# An antibody Fv on the helical surface of a TnpC protein

The binder, an antibody Fv, covers a largely helical surface of the transposase TnpC homeodomain domain-containing protein from Reyranella soli, where acidic side chains lie beside nonpolar ones.

Target sequence: MPSDLSAQRVELDCRRAELHCRSKALKAPRRDATEAQERAFVAELDRLEVASDELEQEISDLKTRAGQPLA

Starting Fv: VH: EVQLVESGGGLVQPGGSLRLSCAASGFVITHYEIHWVRQAPGKGLEWVAYIDAEAGSTSYADSVKGRFTISADTSKNTAYLQMNSLRAEDTAVYYCARGPKPSPILPYSPRRRAFGYWGQGTLVTVSS VL: DIQMTQSPSSLSASVGDRVTITCRASQSVDDDVAWYQQKPGKAPKLLIYSERYLKSGVPSRFSGSRSGTDFTLTISSLQPEDFATYYCQQTYSSPYTFGQGTKVEIK

Co-folded model of the target and the binder:
């Protein structure tokens, strides 16, 4: 049980780092960008937001099972 | 799936109190701001208050300062709006909405400026 | 407090019309303006944030622009599902004020 939670925590931390790298690589389009470029930027922001929400929810759920406070 | 669900609305007499709840699911409320926005019947949207539950920061519209208190219980992933000394002009549908935390730089996490997710609202009627 | 003065308060239009709604901020708000659509009995729906970015799933007939403190929402070819009330909001500083709304009705 404790080792299962530790392995899950490591896996989630790795996913967080990967997501963070994707987020840092994202750049706002230039002022002269096409509509397609702006929509691609917004689409990636939305994908990152969804992925972040899901991941942070999984981390919060894991902390609750491990008895750690959420804050 | 991100959801916000308001509850606690109802009929109350002037001078009375109500506590509204905003139950969040699909995200952790400490990673965002939670805002309350109200709409009187047939009227426009009026921003009421926000909380940043991580920082403990709050802000209120002048029309409700001293009467309303916003709070959060992070263990329940829920925000609250305590409304005291209610007046007829507080009659409205009350929405909670998820707002981004302020960032002066393009965020490296997917936090954004604006209210992308709203609950369906809860009606508060203040009437004799 | 930053006031958002929205105009017109209502308009009548036909399907296919180009519709323009404006919102003036009483002071600088940078690009921090959002636009919402609201249909009767429903919560507002975010259309545009940061003055010009269309939220995913919003049709490309919607666009936002800015000239100084004047912000514009444009619907290039009005569709039947676009008859609604539209609100601007400044998201620069609290209190995060809304415009008074623009009701778009069928002519």
């Amino acid at each position: 049980m404790p080792s299962d939670l530790s392995a899950q925590r490591v896996e989630l931390d790795c996913r967080r780092a990967e997501l963070h790298c994707r987020s840092k690589a994202l750049k706002a389009p230039r002022r002269d960008a096409t509509e397609a470029q702006e929509r691609a930027f917004v689409a990636e922001l939305d994908r990152l937001e969804v992925a972040s929400d899901e991941l942070e929810q999984e981390i919060s759920d894991l902390k609750t099972r491990a008895g750690q406070p959420l804050a | 799936e991100v959801q916000l669900v308001e509850s606690g609305g109802g009929l109350v007499q002037p001078g009375g109190s109500l506590r509204l709840s905003c139950a969040a699911s699909g995200f952790v409320i400490t990673h965002y701001e939670i805002h309350w926005v109200r709409q009187a019947p047939g009227k426009g949207l009026e921003w009421v208050a926000y909380i940043d539950a991580e920082a403990g920061s709050t802000s209120y519209a002048d029309s409700v300062k001293g009467r309303f208190t916003i709070s959060a219980d992070t263990s329940k992933n829920t925000a609250y709006l305590q409304m005291n000394s209610l007046r007829a002009e507080d009659t409205a549908v009350y929405y909670c909405a998820r707002g981004p935390k302020p960032s002066p730089i393009l965020p490296y996490s997917p936090r954004r400026r604006a209210f992308g997710y709203w609950g369906q609202g809860t009606l508060v009627t203040v009437s004799s | 407090d930053i006031q958002m003065t929205q105009s017109p308060s209502s308009l009548s239009a036909s399907v296919g019309d180009r519709v323009t709604i404006t919102c003036r901020a009483s002071q600088s708000v940078d690009d921090d303006v959002a636009w919402y659509q609201q249909k009767p009995g429903k919560a507002p729906k975010l259309l545009i944030y940061s003055e010009r970015y269309l939220k995913s799933g919003v049709p490309s007939r919607f666009s936002g622009s800015r000239s100084g403190t004047d912000f514009t929402l444009t619907i290039s070819s009005l569709q039947p599902e676009d008859f609604a009330t539209y609100y601007c909001q400044q998201t620069y500083s609290s209190p995060y004020t809304f415009g008074q709304g623009t009701k778009v009705e069928i002519k």

Numbering is sequential along each chain, rather than following an antibody scheme. All structures and effects on binding described here are computed, not measured. Each candidate is made from, and compared with, the best design so far, called the baseline.

## The heavy-chain loops and neighbouring light-chain positions

Heavy-chain R98Y+P110R ranks far lower. In CDR-H3, Arg98 forms salt bridges with target Glu49 and Asp53, while Pro110 only grazes target Leu45. The candidate has no reliable pose, and the effects of its changes cannot be separated.

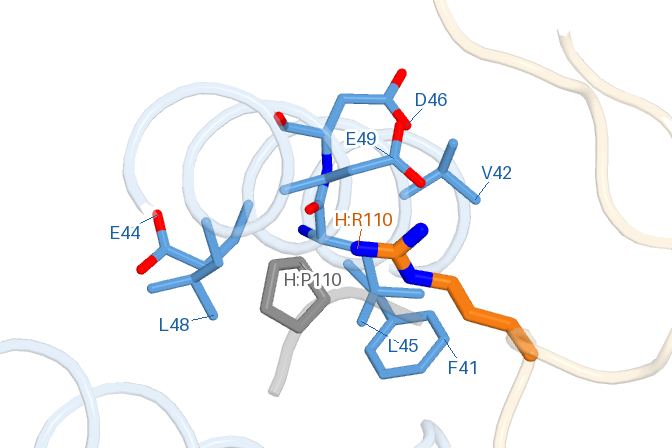
Heavy-chain P110R, laid onto the earlier pose near target Leu45 and Glu49, with the old side chain gray, the new one orange and target residues blue. Only one of the repeated predictions is pictured each time, with dashes for its possible hydrogen bonds; some don't hold up in repeat predictions, and the text doesn't count them.

With heavy-chain F27P, predicted binding is much weaker. Phe27 in CDR-H1 rests against target Asp53, and no dependable placement emerges with proline, which removes the aromatic ring and may distort the loop.

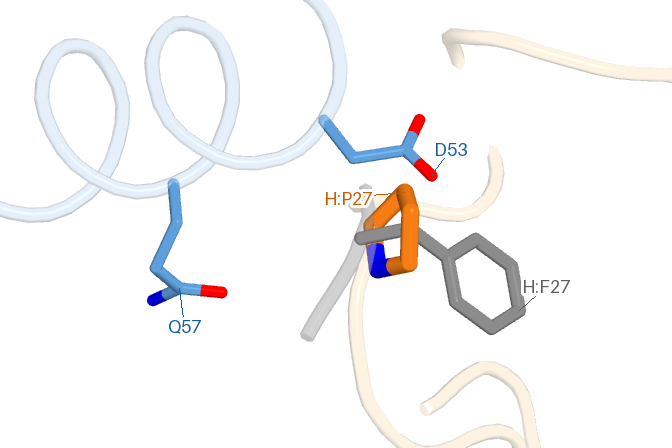
Heavy-chain F27P with target Asp53 and Gln57.

Heavy-chain H31F + light-chain Y49H is strongly disfavored by the calculation. His31 in CDR-H1 lies against target Glu56, and framework Tyr49 skims target Val42 and Leu45. The new pose is uncertain, and either change could be responsible.

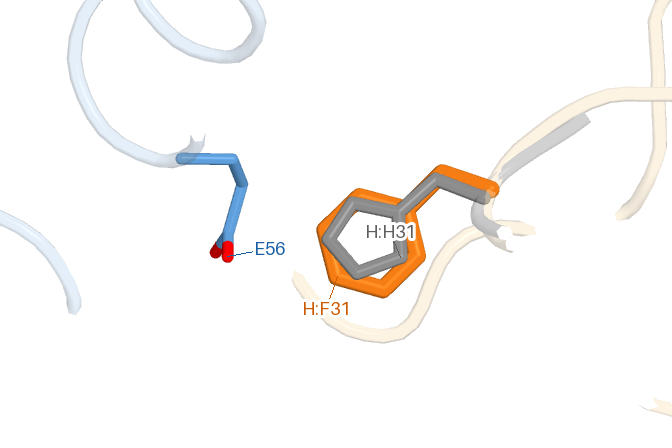
Heavy-chain H31F with target Glu56.

Heavy-chain R98H alone ranks far lower. No trustworthy pose replaces the one in which arginine pairs with target Glu49 and Asp53. Histidine, shorter and mostly neutral, probably cannot sustain that pairing.

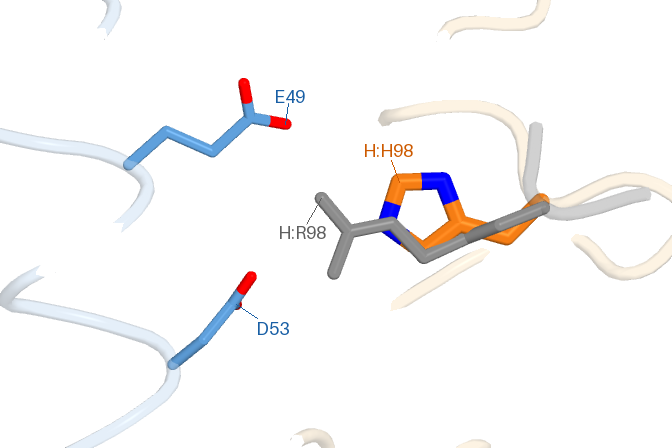
Heavy-chain R98H with target Glu49 and Asp53.

Heavy-chain Y108N + light-chain S56G leaves predicted binding about the same. In CDR-H3, Tyr108 packs against target His20, Ser23 and Lys24, whereas asparagine hydrogen-bonds to the backbone of target Ser23 and Leu26. In CDR-L2, glycine gives up the hydrogen bonds from Ser56 to target Asp46, but heavy-chain Arg113 gains a salt bridge there. Gains and losses may cancel, and the baseline stays.

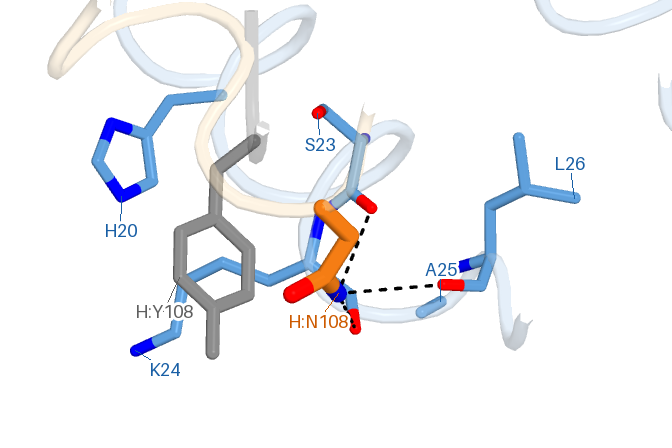
Heavy-chain Y108N with target His20, Ser23, Lys24 and Leu26.

The calculation strongly disfavors heavy-chain R98P, which yields no reliable pose. Like tyrosine and histidine, proline lacks the long, positively charged side chain that reaches target Glu49 and Asp53, suggesting that those salt bridges anchor the Fv.

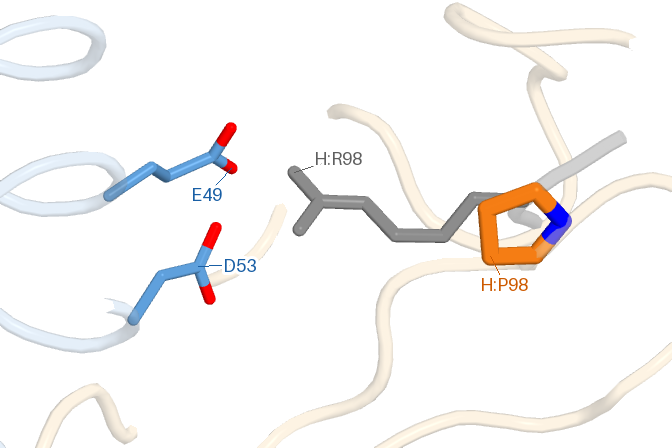
Heavy-chain R98P with target Glu49 and Asp53.

Predicted binding is stronger with heavy-chain H31K+P104N. Lys31 keeps histidine's packing against target Glu56 and adds a salt bridge to it, though it also approaches the like charge of target Arg16. Position 104 in CDR-H3 makes no lasting contact before or after. The salt bridge is a plausible cause, but this candidate does not isolate it. Both changes enter the baseline.

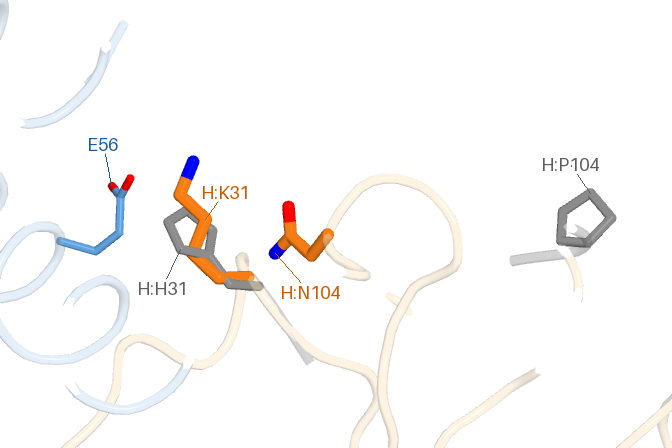
Heavy-chain H31K+P104N with target Glu56.

## The interface around target Leu45 and Asp53

Light-chain Y49R ranks far lower. Framework Tyr49, which now packs against target Leu45, becomes an arginine paired with target Asp46, and light-chain Arg52 and Tyr53 lose their contacts with target Pro29. The new salt bridge apparently cannot make up for the lost packing.

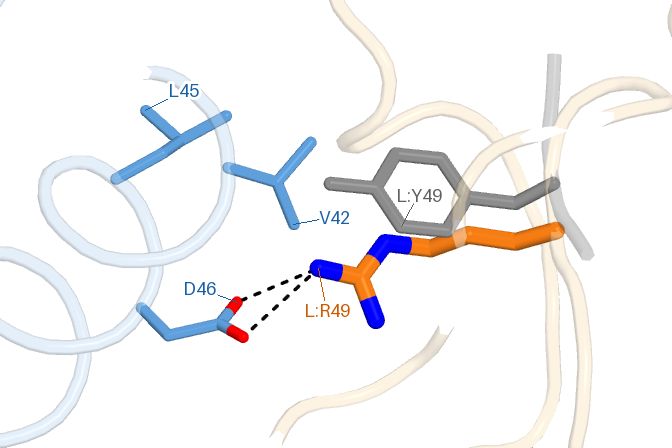
Light-chain Y49R with target Val42, Leu45 and Asp46.

Heavy-chain F27H weakens predicted binding. Histidine lies against target Asp53 just as phenylalanine does, so the local contacts do not explain the drop. Farther away, light-chain Arg52 loses its hydrogen bond to the backbone of target Pro29.

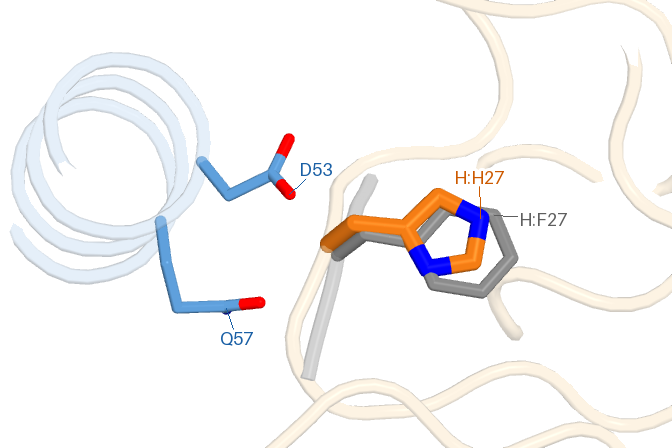
Heavy-chain F27H with target Asp53 and Gln57.

Heavy-chain Y32K is favored by the calculation and joins the baseline. Tyr32 in CDR-H1 hydrogen-bonds to and packs against target Asp53, whereas lysine forms salt bridges with both Asp53 and Glu49. A flexible, positive side chain seems well matched to this cluster of carboxylates.

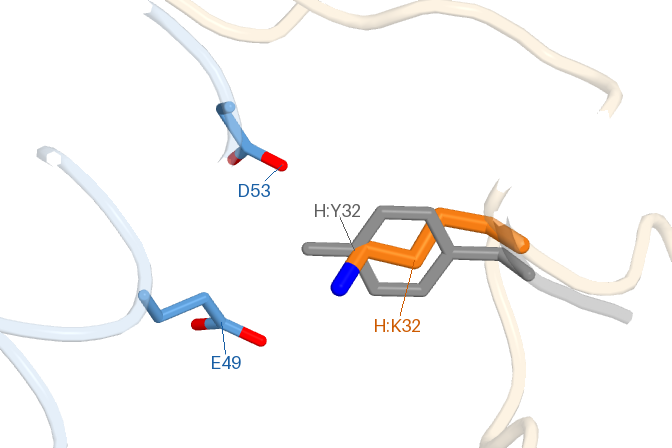
Heavy-chain Y32K with target Glu49 and Asp53.

Heavy-chain R112I ranks higher and is also carried forward. Arg112 in CDR-H3 pairs with target Asp46 and Glu49 in the starting design but has no persistent contact in the current baseline. Isoleucine packs against target Leu45, and heavy-chain Leu106 gains packing on target Leu19 and Ser23. Heavy-chain Lys32 loses its salt bridge to target Asp53, but the added nonpolar contact appears to outweigh that.

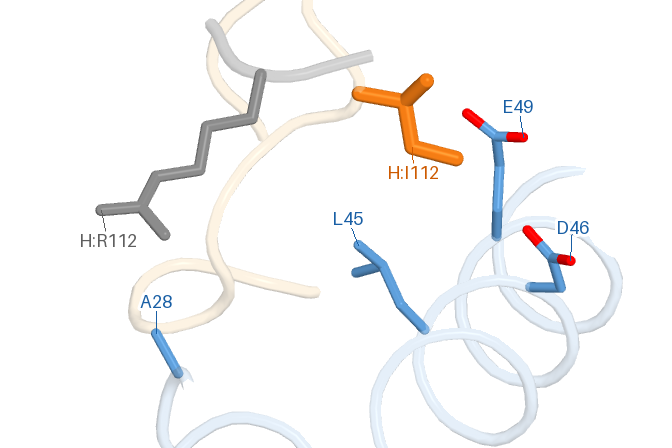
Heavy-chain R112I with target Leu45, Asp46 and Glu49.

## CDR-L2, CDR-H3 and the CDR-H1 edge

For light-chain L54D, predicted binding is much weaker. Leu54 in CDR-L2 only brushes target Arg39 and Val42, and aspartate leaves the pose uncertain. Such light contact hardly explains the loss; the leucine may support its own loop, or the acidic surface may repel the added charge.

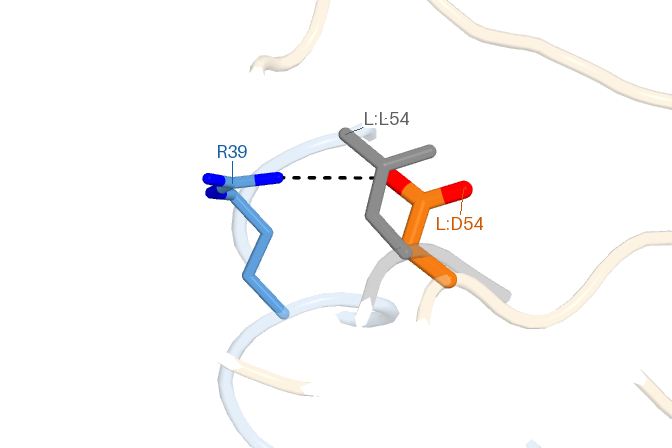
Light-chain L54D with target Arg39.

Heavy-chain K31H, which restores the original residue, ranks lower. Lysine now only packs against target Glu56, while histidine both packs and hydrogen-bonds there, so the contacts do not account for the result. The reversal does show that lysine itself is favored in this baseline, perhaps through general attraction to the acidic helix.

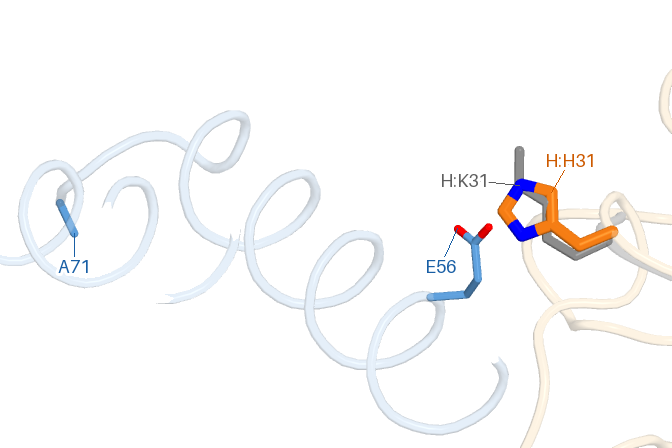
Heavy-chain K31H with target Glu56 and Ala71.

The calculation is essentially indifferent to heavy-chain S109A, and serine is retained. Alanine loses the side-chain hydrogen bond from this CDR-H3 position to target Ser23 but keeps the one made by its backbone, suggesting that the hydroxyl is dispensable.

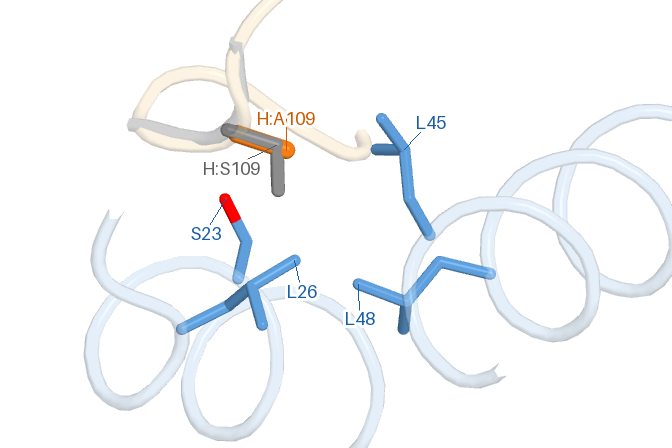
Heavy-chain S109A with target Ser23, Leu26, Leu45 and Leu48.

Heavy-chain F27T is disfavored by the calculation. Phenylalanine packs against target Asp53, whereas threonine makes only glancing contact with Asp53 and Gln57. Heavy-chain Gly26 and Val28 lose their contacts with target Gln57, and heavy-chain Lys32 its salt bridge to target Glu49. Taken with proline and histidine, this suggests that a large nonpolar ring helps position CDR-H1.

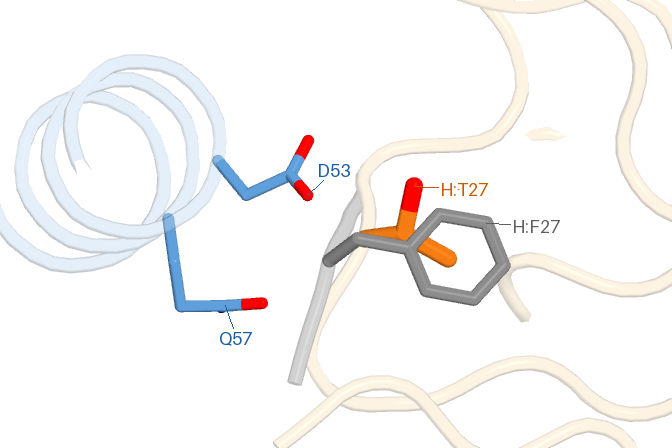
Heavy-chain F27T with target Asp53 and Gln57.

Heavy-chain V28A ranks far lower. Valine in CDR-H1 packs against target Glu56 and Gln57, while alanine scarcely reaches Gln57, and the backbone hydrogen bond from heavy-chain Gly26 to that residue disappears. The branched side chain probably holds this edge of the loop against the helix.

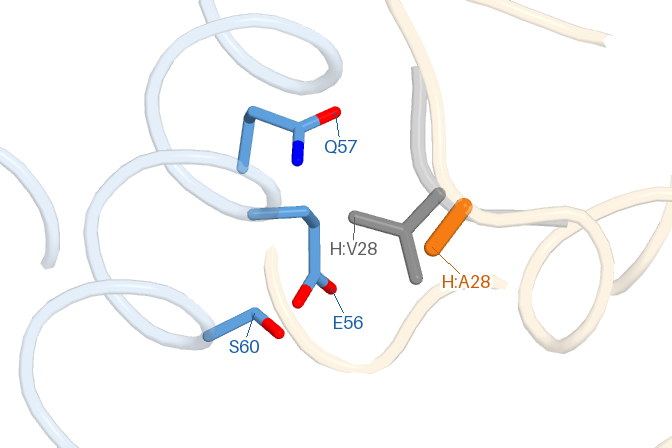
Heavy-chain V28A with target Glu56, Gln57 and Ser60.

## The interface as a whole

The best design carries heavy-chain H31K+Y32K+P104N+R112I. It ranks far higher than the starting Fv, and its interface is predicted with confidence.

Final Fv: VH: EVQLVESGGGLVQPGGSLRLSCAASGFVITKKEIHWVRQAPGKGLEWVAYIDAEAGSTSYADSVKGRFTISADTSKNTAYLQMNSLRAEDTAVYYCARGPKPSNILPYSPRIRAFGYWGQGTLVTVSS VL: DIQMTQSPSSLSASVGDRVTITCRASQSVDDDVAWYQQKPGKAPKLLIYSERYLKSGVPSRFSGSRSGTDFTLTISSLQPEDFATYYCQQTYSSPYTFGQGTKVEIK

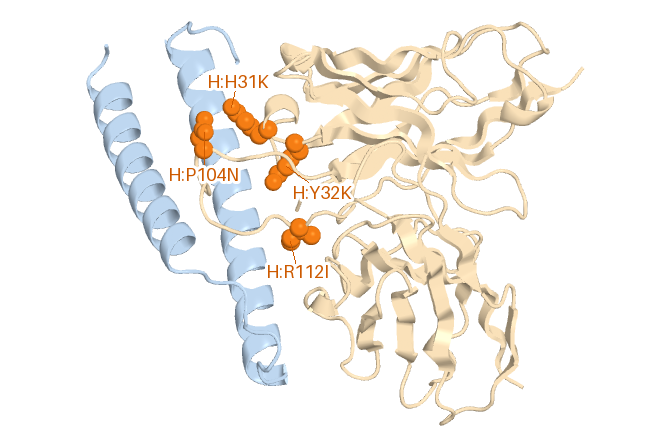
The final complex, with the target pale blue, the binder pale orange and side chains that differ from the start as orange spheres.

Along the acidic stretch of this target, the predictions favor long, positive heavy-chain side chains: Arg98 facing target Glu49 and Asp53, Lys32 facing Glu49, and Lys31 beside Glu56. Next to them, they favor the aromatic ring of heavy-chain Phe27 on target Asp53 and the branched Val28 on target Glu56 and Gln57.

Around target Leu45, the preference is for nonpolar packing, supplied by heavy-chain Ile112 and light-chain Tyr49. Arginine ranks lower at both positions despite the acids nearby. The modelled interface also includes heavy-chain Ile105 and Leu106 on target Leu19, and light-chain Arg52 and Tyr53 at target Glu38, though none of these positions is varied. Heavy-chain position 109 accepts serine or alanine, each bonding through its backbone to target Ser23.

The predictions argue against removing the charge at heavy-chain 98, shrinking heavy-chain 27 or 28, placing aspartate at light-chain 54, and trading the packing on target Leu45 for a salt bridge.